Interviewer: One target phenylalanine stands out at this site, its ring against a binder helix and its backbone hydrogen-bonded to a binder loop. It belongs to a hydrophobic surface binding protein A-domain-containing protein from Mycosphaerellaceae.

The target sequence is: MRGLTLLLLAPFALASPIQKRATAQDVNNDITGIDRAVRKLTAAVSAYQGGIQESEPVFAAALGIHAINRKGYADANAAPSFTSAESKAIVDNVNDSVGVSIPEGVKVIEAKKPLFDDADLTSVVKATIDLLKTDHETFLL

The starting minibinder is: MSSFSSSSSSSSSFFVFLLDILVFAFKNLVQIAKKPFPSSKEIDKKLKKAKKKYKELMKKKRKLMKEV

Co-folded model of the target and the binder:
């Protein structure tokens, strides 16, 4: 219990953030992170040429978006009311980042529809869809 | 007849999963953006723009999935 474990607890004190509550900046950074994850998915889809095993990077990138989206939802729920300037920055970031990258991602996925239809991952995707549906109902109450 | 007749060009679960990930992420981001904030005409207009884009994405998703 002593030794390296105590040293790791010392970084807790060093990293003990008085400012580590969810803030407007945290939420805004989460939006930027989701945009980057969407662009990563789009790149993986653009590189995809078909095949079941070759679809793994696409599937992994999609799960990465969902994970960051869950963090953004949690931070937004933990955040206090924002100032008008903070609200404007958040809405502007949504419109200017994910509001551009997500429609672009949909277009790229649409263009690859025949390859995805040929890649039969139905059972794995079905289990993941059930998890996503549960999160959707929870997040948007 | 030696080939299976495909009754539809229905979308695969994988294709639907990818669309759902993106549309759900955007819906969540719109909900985050509309959390109780001090309102102004400028912010409400920008939020309406994001909501309109979400509705357009949902319509496109439904069209792409509904090929029967």
């Amino acid at each position: 219990m002593r030794g390296l474990t105590l040293l790791l607890l010392a970084p807790f004190a060093l990293a003990s953030p008085i400012q580590k509550r969810a803030t407007a900046q945290d939420v805004n950074n989460d939006i930027t992170g989701i945009d980057r994850a969407v662009r990563k998915l789009t790149a993986a889809v653009s590189a995809y040429q078909g095949g079941i095993q070759e679809s793994e990077p696409v599937f992994a990138a999609a799960l990465g978006i969902h994970a960051i989206n869950r963090k953004g939802y949690a931070d937004a729920n933990a955040a206090p009311s924002f100032t008008s300037a903070e609200s404007k920055a958040i809405v502007d970031n949504v419109n200017d980042s994910v509001g551009v990258s997500i429609p672009e991602g949909v277009k790229v996925i649409e263009a690859k529809k025949p390859l995805f239809d040929d890649a039969d991952l139905t059972s794995v995707v079905k289990a993941t869809i059930d998890l996503l549906k549960t999160d959707h109902e929870t997040f948007l109450l | 007849m030696s080939s299976f007749s495909s009754s539809s060009s229905s979308s695969s679960s994988f294709f639907v999963f990818l669309l759902d990930i993106l549309v759900f992420a955007f819906k969540n981001l719109v909900q985050i953006a509309k959390k109780p904030f001090p309102s102004s005409k400028e912010i409400d207009k920008k939020l309406k723009k994001a909501k309109k884009k979400y509705k357009e994405l949902m319509k496109k998703k439904r069209k792409l999935m509904k090929e029967v």

How do they fit together?

Designer: The binder's first helix lays hydrophobic side chains along the target's helices, reaching that residue, Phe116. Its second helix adds charged contacts. Every structure and binding change here is a computational prediction, not an observation. Each design is compared with the reference, the best binder so far.

Interviewer: What does p.Leu22Val do to the binder?

Designer: Leu22 nestles among target Val38, Leu41, Ile102, Gly105, Val106 and Ile109. Predicted affinity decreases, so the start remains the reference. Valine keeps only Ile102; its branching near the backbone may fit this helical position poorly.

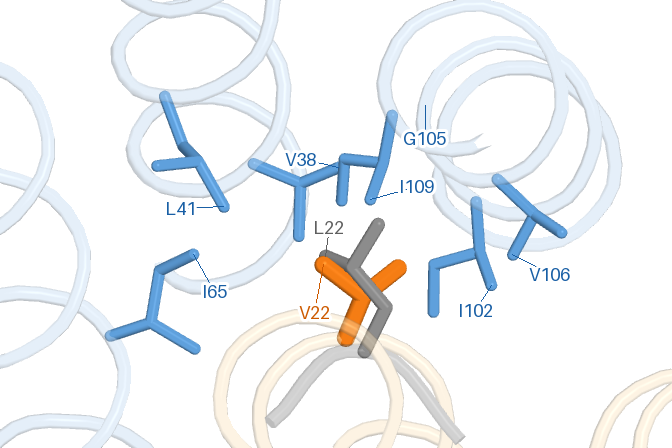
Binder p.Leu22Val, old side chain gray and new orange, with target Val38, Leu41, Ile102 and Ile109 in blue. Dashes in these pictures mark polar contacts in a single prediction; the text goes by what most predictions agree on, which may be fewer bonds.

Interviewer: And p.Ser12Asn with p.Leu64Arg?

Designer: Ser12 hydrogen-bonds to target Phe116 and Asp117, while Leu64 touches target Glu110. The pair underperforms in silico. Its placement on the target is uncertain, so contacts cannot explain why.

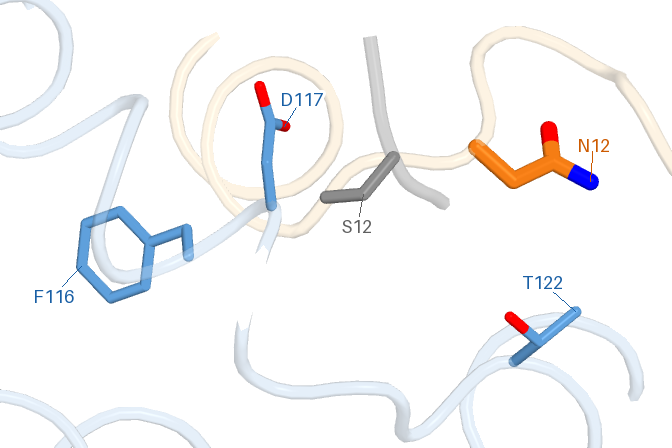
Binder p.Ser12Asn, overlaid on the earlier pose, near target Phe116, Asp117 and Thr122.

Interviewer: What about reversing a charge with p.Lys27Glu?

Designer: Lys27 hydrogen-bonds to target His136. Predicted affinity is about unchanged, and the reference stays. Glutamate only grazes the histidine, suggesting that bond is dispensable.

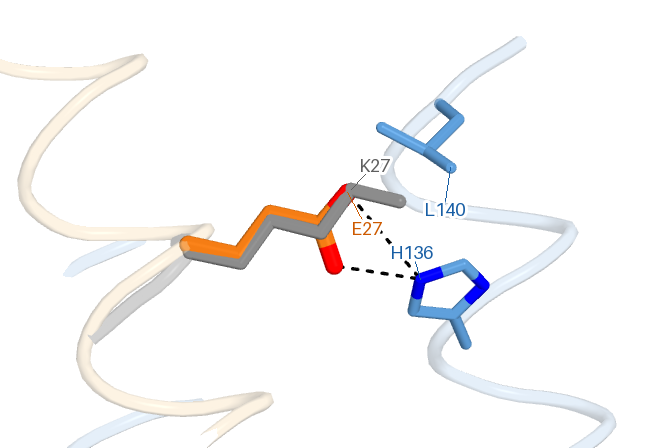
Binder p.Lys27Glu with target His136 and Leu140.

Interviewer: How do p.Phe37Leu and p.Leu64Val fare together?

Designer: Phe37 rests on target Ser87, and Leu64 on target Glu110. This design is less likely to bind, by the model. Leu37 retains its contact, whereas Val64 has no stable partner. Shorter reach may matter, but either mutation could be responsible.

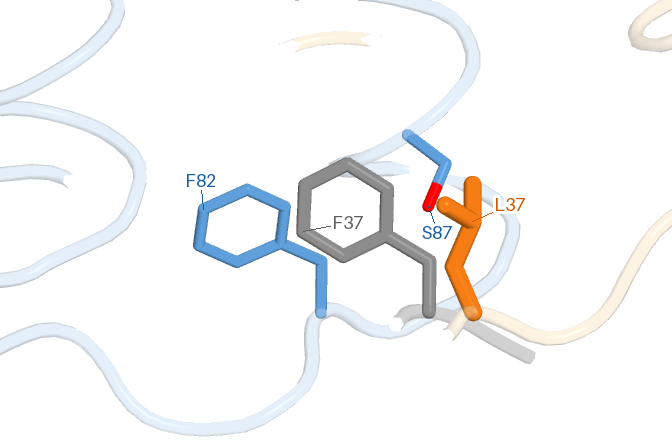
Binder p.Phe37Leu beside target Phe82 and Ser87.

Interviewer: What happens with p.Pro36Lys?

Designer: Pro36, in the loop between the binder's helices, just brushes target Ser81. Predicted affinity increases, making this the reference. Lysine hydrogen-bonds to the backbone of target Ala76, Asn77 and Ala79, and its own backbone pairs with target Phe82. Its positive tip probably suits the carbonyls exposed where that target helix ends, and replacing proline also frees a backbone NH.

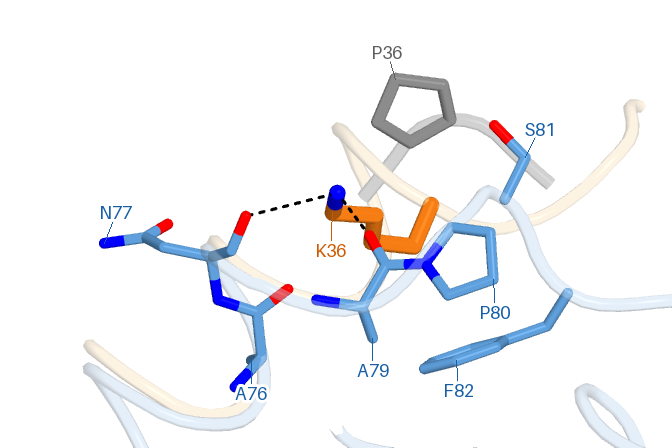
Binder p.Pro36Lys with target Ala76, Asn77, Ala79 and Phe82.

Interviewer: And adding p.Ser10Leu with p.Ala50Gln?

Designer: The backbones of Ser10 and Ala50 bond to target Thr122 and Asn95, respectively. The result is a predicted loss. Leu10 lies against Thr122 without the bond, and Gln50 bonds to Asn95 through its side chain. Some first-helix packing disappears, which may contribute, though neither mutation is isolated.

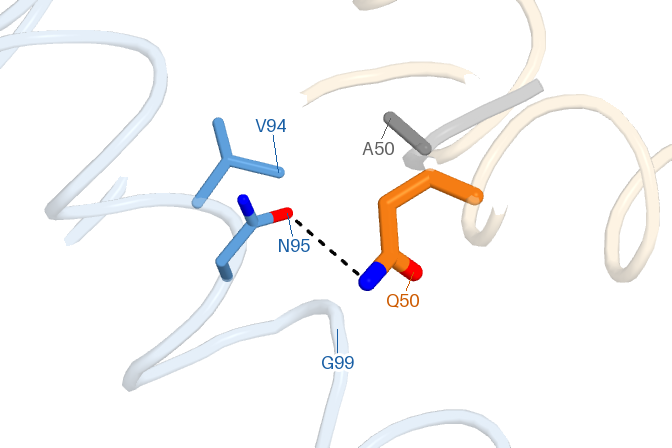
Binder p.Ala50Gln near target Val94, Asn95 and Gly99.

Interviewer: What does p.Ser10Thr do alone?

Designer: Ser10, in the opening loop, still has its backbone bond to target Thr122. The design performs about equally in silico and is not kept. Threonine scarcely meets Thr122, so losing that bond seems insufficient to explain the previous result.

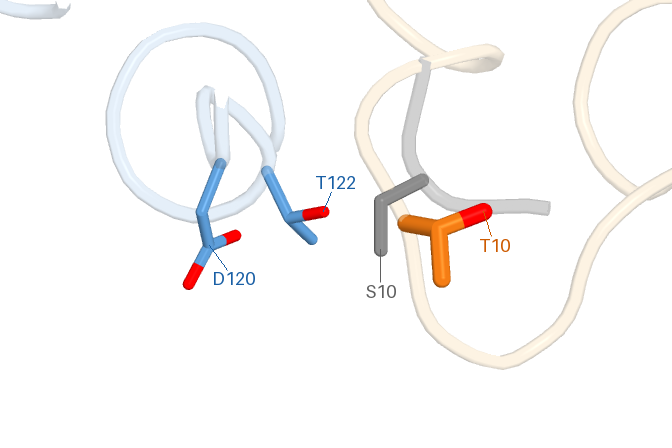
Binder p.Ser10Thr with target Asp120 and Thr122.

Interviewer: How about p.Leu22Asn with p.Glu67Gly?

Designer: Leu22 occupies the hydrophobic patch around target Val38 and Ile102; Glu67 skims target Lys113. Predicted binding holds roughly level, leaving the reference in place. Both replacements make only faint contact. Unless Gly67 compensates, snug packing at position 22 is not essential, and valine's problem may be its shape. The contacts do not settle this.

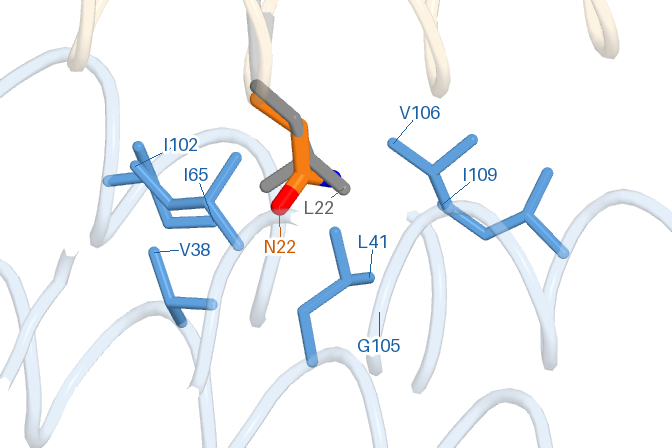
Binder p.Leu22Asn among target Val38, Leu41, Ile102 and Val106.

Interviewer: What comes of p.Ser3Gln with p.Pro38Ala?

Designer: Ser3 has no lasting contact, and Pro38 sits against target Thr83 and Ser84. The pair outperforms the reference in silico and replaces it. Gln3 hydrogen-bonds to target Asp120, and the Ala38 backbone to target Ser87. Alanine offers an NH that proline lacks, a plausible benefit, but either mutation could contribute.

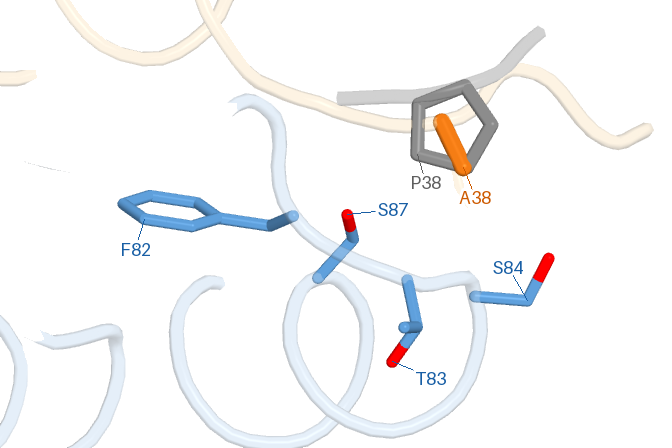
Binder p.Pro38Ala with target Phe82, Thr83, Ser84 and Ser87.

Interviewer: And p.Phe24Trp with p.Leu57Tyr?

Designer: Phe24 touches target His136 and Phe139; Leu57 touches target Ile102 and Pro103. Predicted affinity decreases sharply. Trp24 additionally reaches target His66, Asn69 and Arg70, and Tyr57 reaches target Val106, but contacts with target Ser84, Asn95 and Val98 are lost elsewhere. One or both larger rings may disturb how the helices sit.

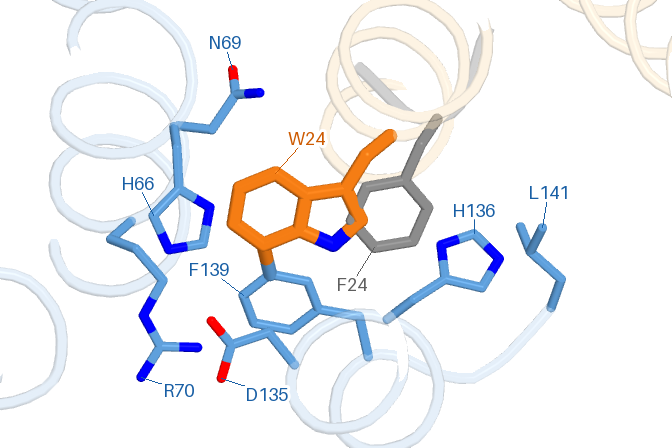
Binder p.Phe24Trp among target His66, Asn69, Arg70, His136 and Phe139.

Interviewer: What about p.Ser11Asn?

Designer: Ser11 hardly reaches target Asp117. There is no clear predicted change, so serine stays. Asparagine finds no consistent partner, as might be expected at a peripheral loop position.

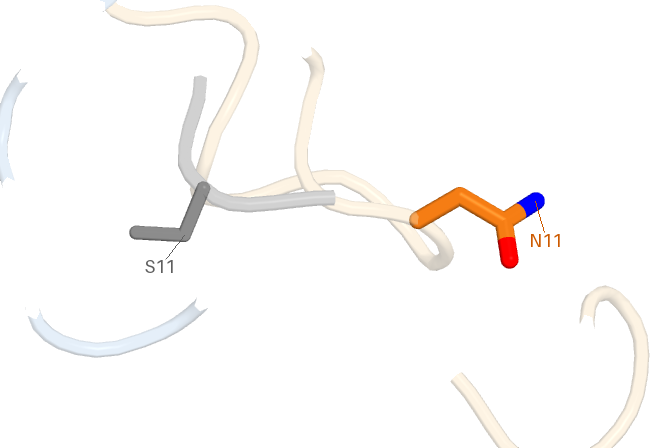
Binder p.Ser11Asn, with the old binder overlaid on the new pose and no target residue close enough to draw.

Interviewer: How does p.Ile43Val fare?

Designer: Ile43, on the second helix, meets target Ser84, Ser87 and Lys88. The mutation is predicted to strengthen binding and is carried forward. Valine keeps Ser87 and Lys88, while binder Ala38 gains a backbone bond with target Phe82 and contact with target Thr83. A smaller side chain may let the neighbouring loop settle closer.

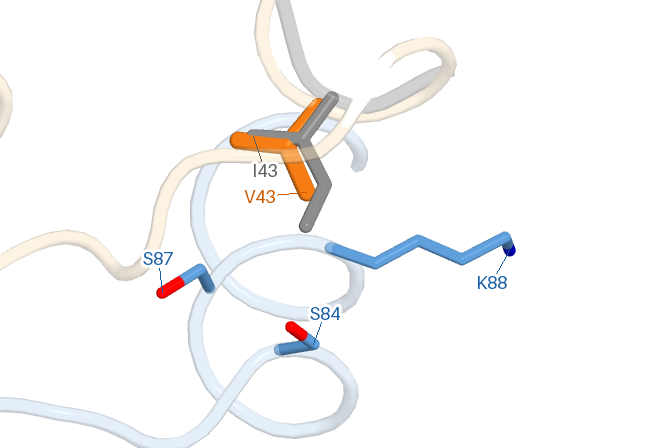
Binder p.Ile43Val beside target Ser84, Ser87 and Lys88.

Interviewer: And p.Leu64Val with p.Val68Glu?

Designer: Leu64 leans on target Glu110, and terminal Val68 brushes target Lys113. Together they give a predicted loss. Glu68 forms a salt bridge with Lys113, but Val64 disengages and binder Ser12 loses a bond to target Asp117. A charge pair at a chain end may be too weak to compensate.

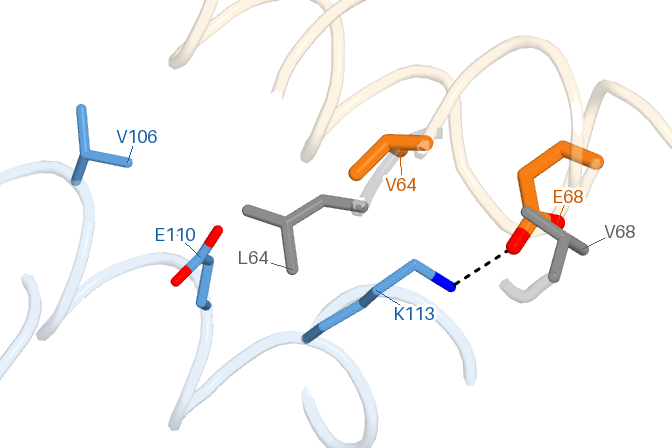
Binder p.Leu64Val and p.Val68Glu with target Val106, Glu110 and Lys113.

Interviewer: What does p.Leu47Ile do?

Designer: Leu47 lightly touches target Val91. The design underperforms in silico. Isoleucine makes the same marginal contact, so that explains little. Its branching may suit the second helix less well.

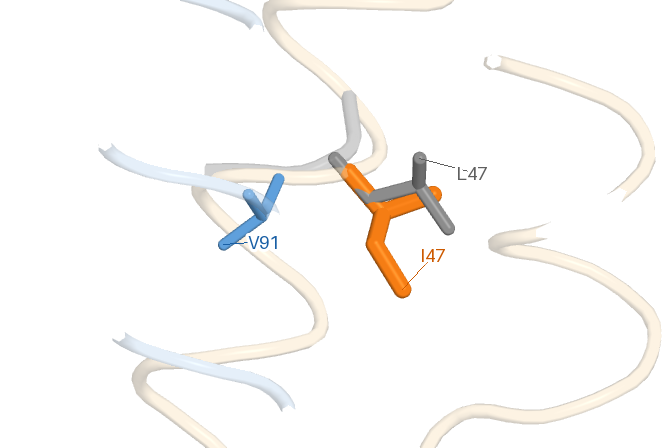
Binder p.Leu47Ile near target Val91.

Interviewer: And p.Ile21Ala?

Designer: Ile21, on the first helix, fits against target Ile65, His66 and Leu132. The mutation is predicted to weaken binding. Alanine retains only His66, probably leaving hydrophobic space unfilled.

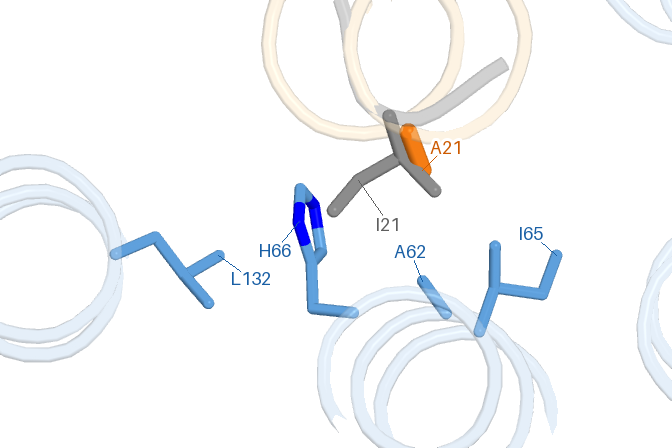
Binder p.Ile21Ala with target Ala62, Ile65, His66 and Leu132.

Interviewer: What happens with p.Ala38Pro and p.Lys60Asn?

Designer: The Ala38 backbone bonds to target Phe82 and Ser87; Lys60 touches target Val106 and forms a salt bridge with target Glu110. The predicted loss is large. Proline gives up both backbone bonds, and the shorter, neutral asparagine loses the bridge. Both plausibly matter, in unknown proportions.

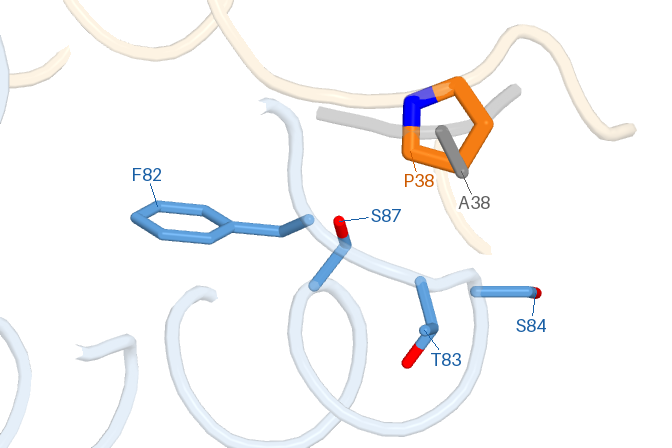
Binder p.Ala38Pro beside target Phe82, Thr83, Ser84 and Ser87.

Interviewer: How about p.Ala25His?

Designer: Ala25 sits just within reach of target Ile34, Ile65, Asn69 and Ile102. By the model, this design is less likely to bind. Histidine contacts Asn69, while the binder's connecting loop loses bonds to target Ala76 and Phe82. A bulky polar ring may fit this largely hydrophobic space poorly.

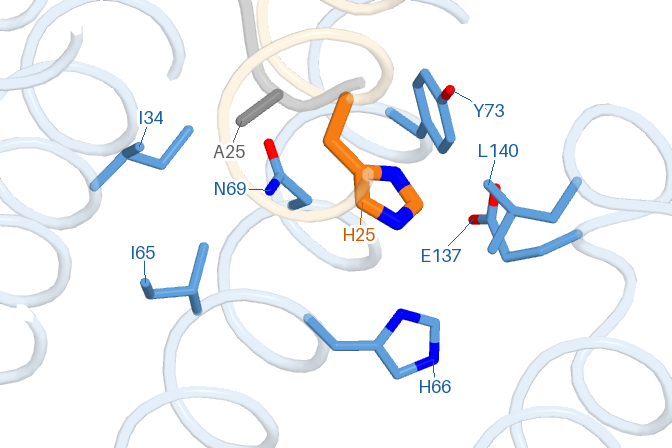
Binder p.Ala25His among target Ile34, Ile65, Asn69 and Tyr73.

Interviewer: And p.Ser7Leu with p.Leu29Ser?

Designer: Ser7 has no regular partner, while Leu29 contacts target Ile31 and Val98. Predicted affinity increases, and both are kept. Leu7 and binder Phe4 now lie against target Ile129, Ser29 meets target Val94, and binder Asn28 gains a bond to the backbone of target Asn69. New hydrophobic cover, a more easily seated helix, or both could explain it.

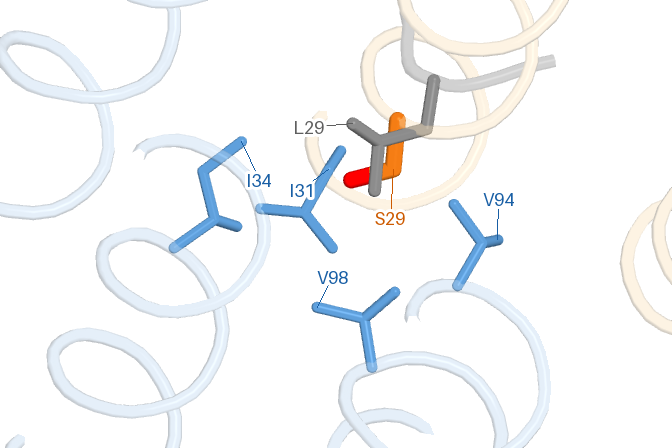
Binder p.Leu29Ser with target Ile31, Ile34, Val94 and Val98.

Interviewer: Which design is best overall?

Designer: That one, which far outperforms the start in silico and has a confidently predicted interface. It carries p.Ser3Gln, p.Ser7Leu, p.Leu29Ser, p.Pro36Lys, p.Pro38Ala and p.Ile43Val.

Its sequence is: MSQFSSLSSSSSSFFVFLLDILVFAFKNSVQIAKKKFASSKEVDKKLKKAKKKYKELMKKKRKLMKEV

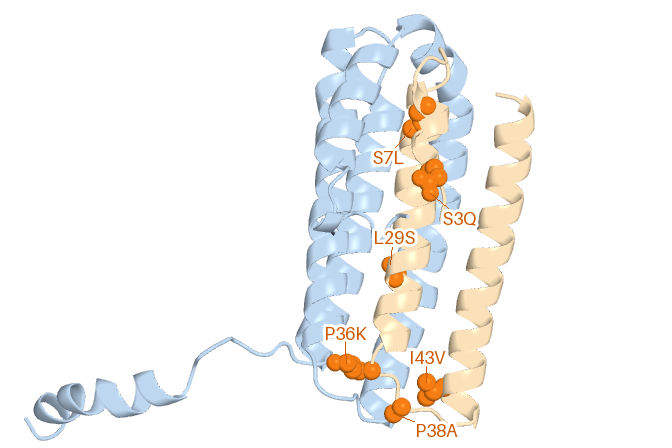
The final complex, target pale blue and binder pale orange, with side chains that differ from the start as orange spheres.

Interviewer: So what does this target want from a binder?

Designer: The predictions favor a hydrophobic face on the binder's first helix. Phe14, Phe15, Phe17, Leu18 and Phe26 supply much of it, though no mutation tests them. Position 21 prefers isoleucine's bulk to alanine, 22 prefers leucine to valine, and 25 prefers alanine to histidine.

In the connecting loop, they favor Lys36 reaching the target's backbone and Ala38 offering its own backbone for bonding, with a compact Val43 nearby. On the second helix, they support keeping a long positive side chain at 60 and leucine at 64, both facing target Glu110. The evidence for 38, 60 and 64 comes only from paired mutations, as does that for Gln3, a hydrophobic Leu7 and a small Ser29.

They argue against proline at 36 or 38, isoleucine at 47, and enlarging 24 and 57 together. Extra contacts alone do not secure a predicted gain, so the favored side chains are those that fit while leaving the loop free to bond with the target's backbone.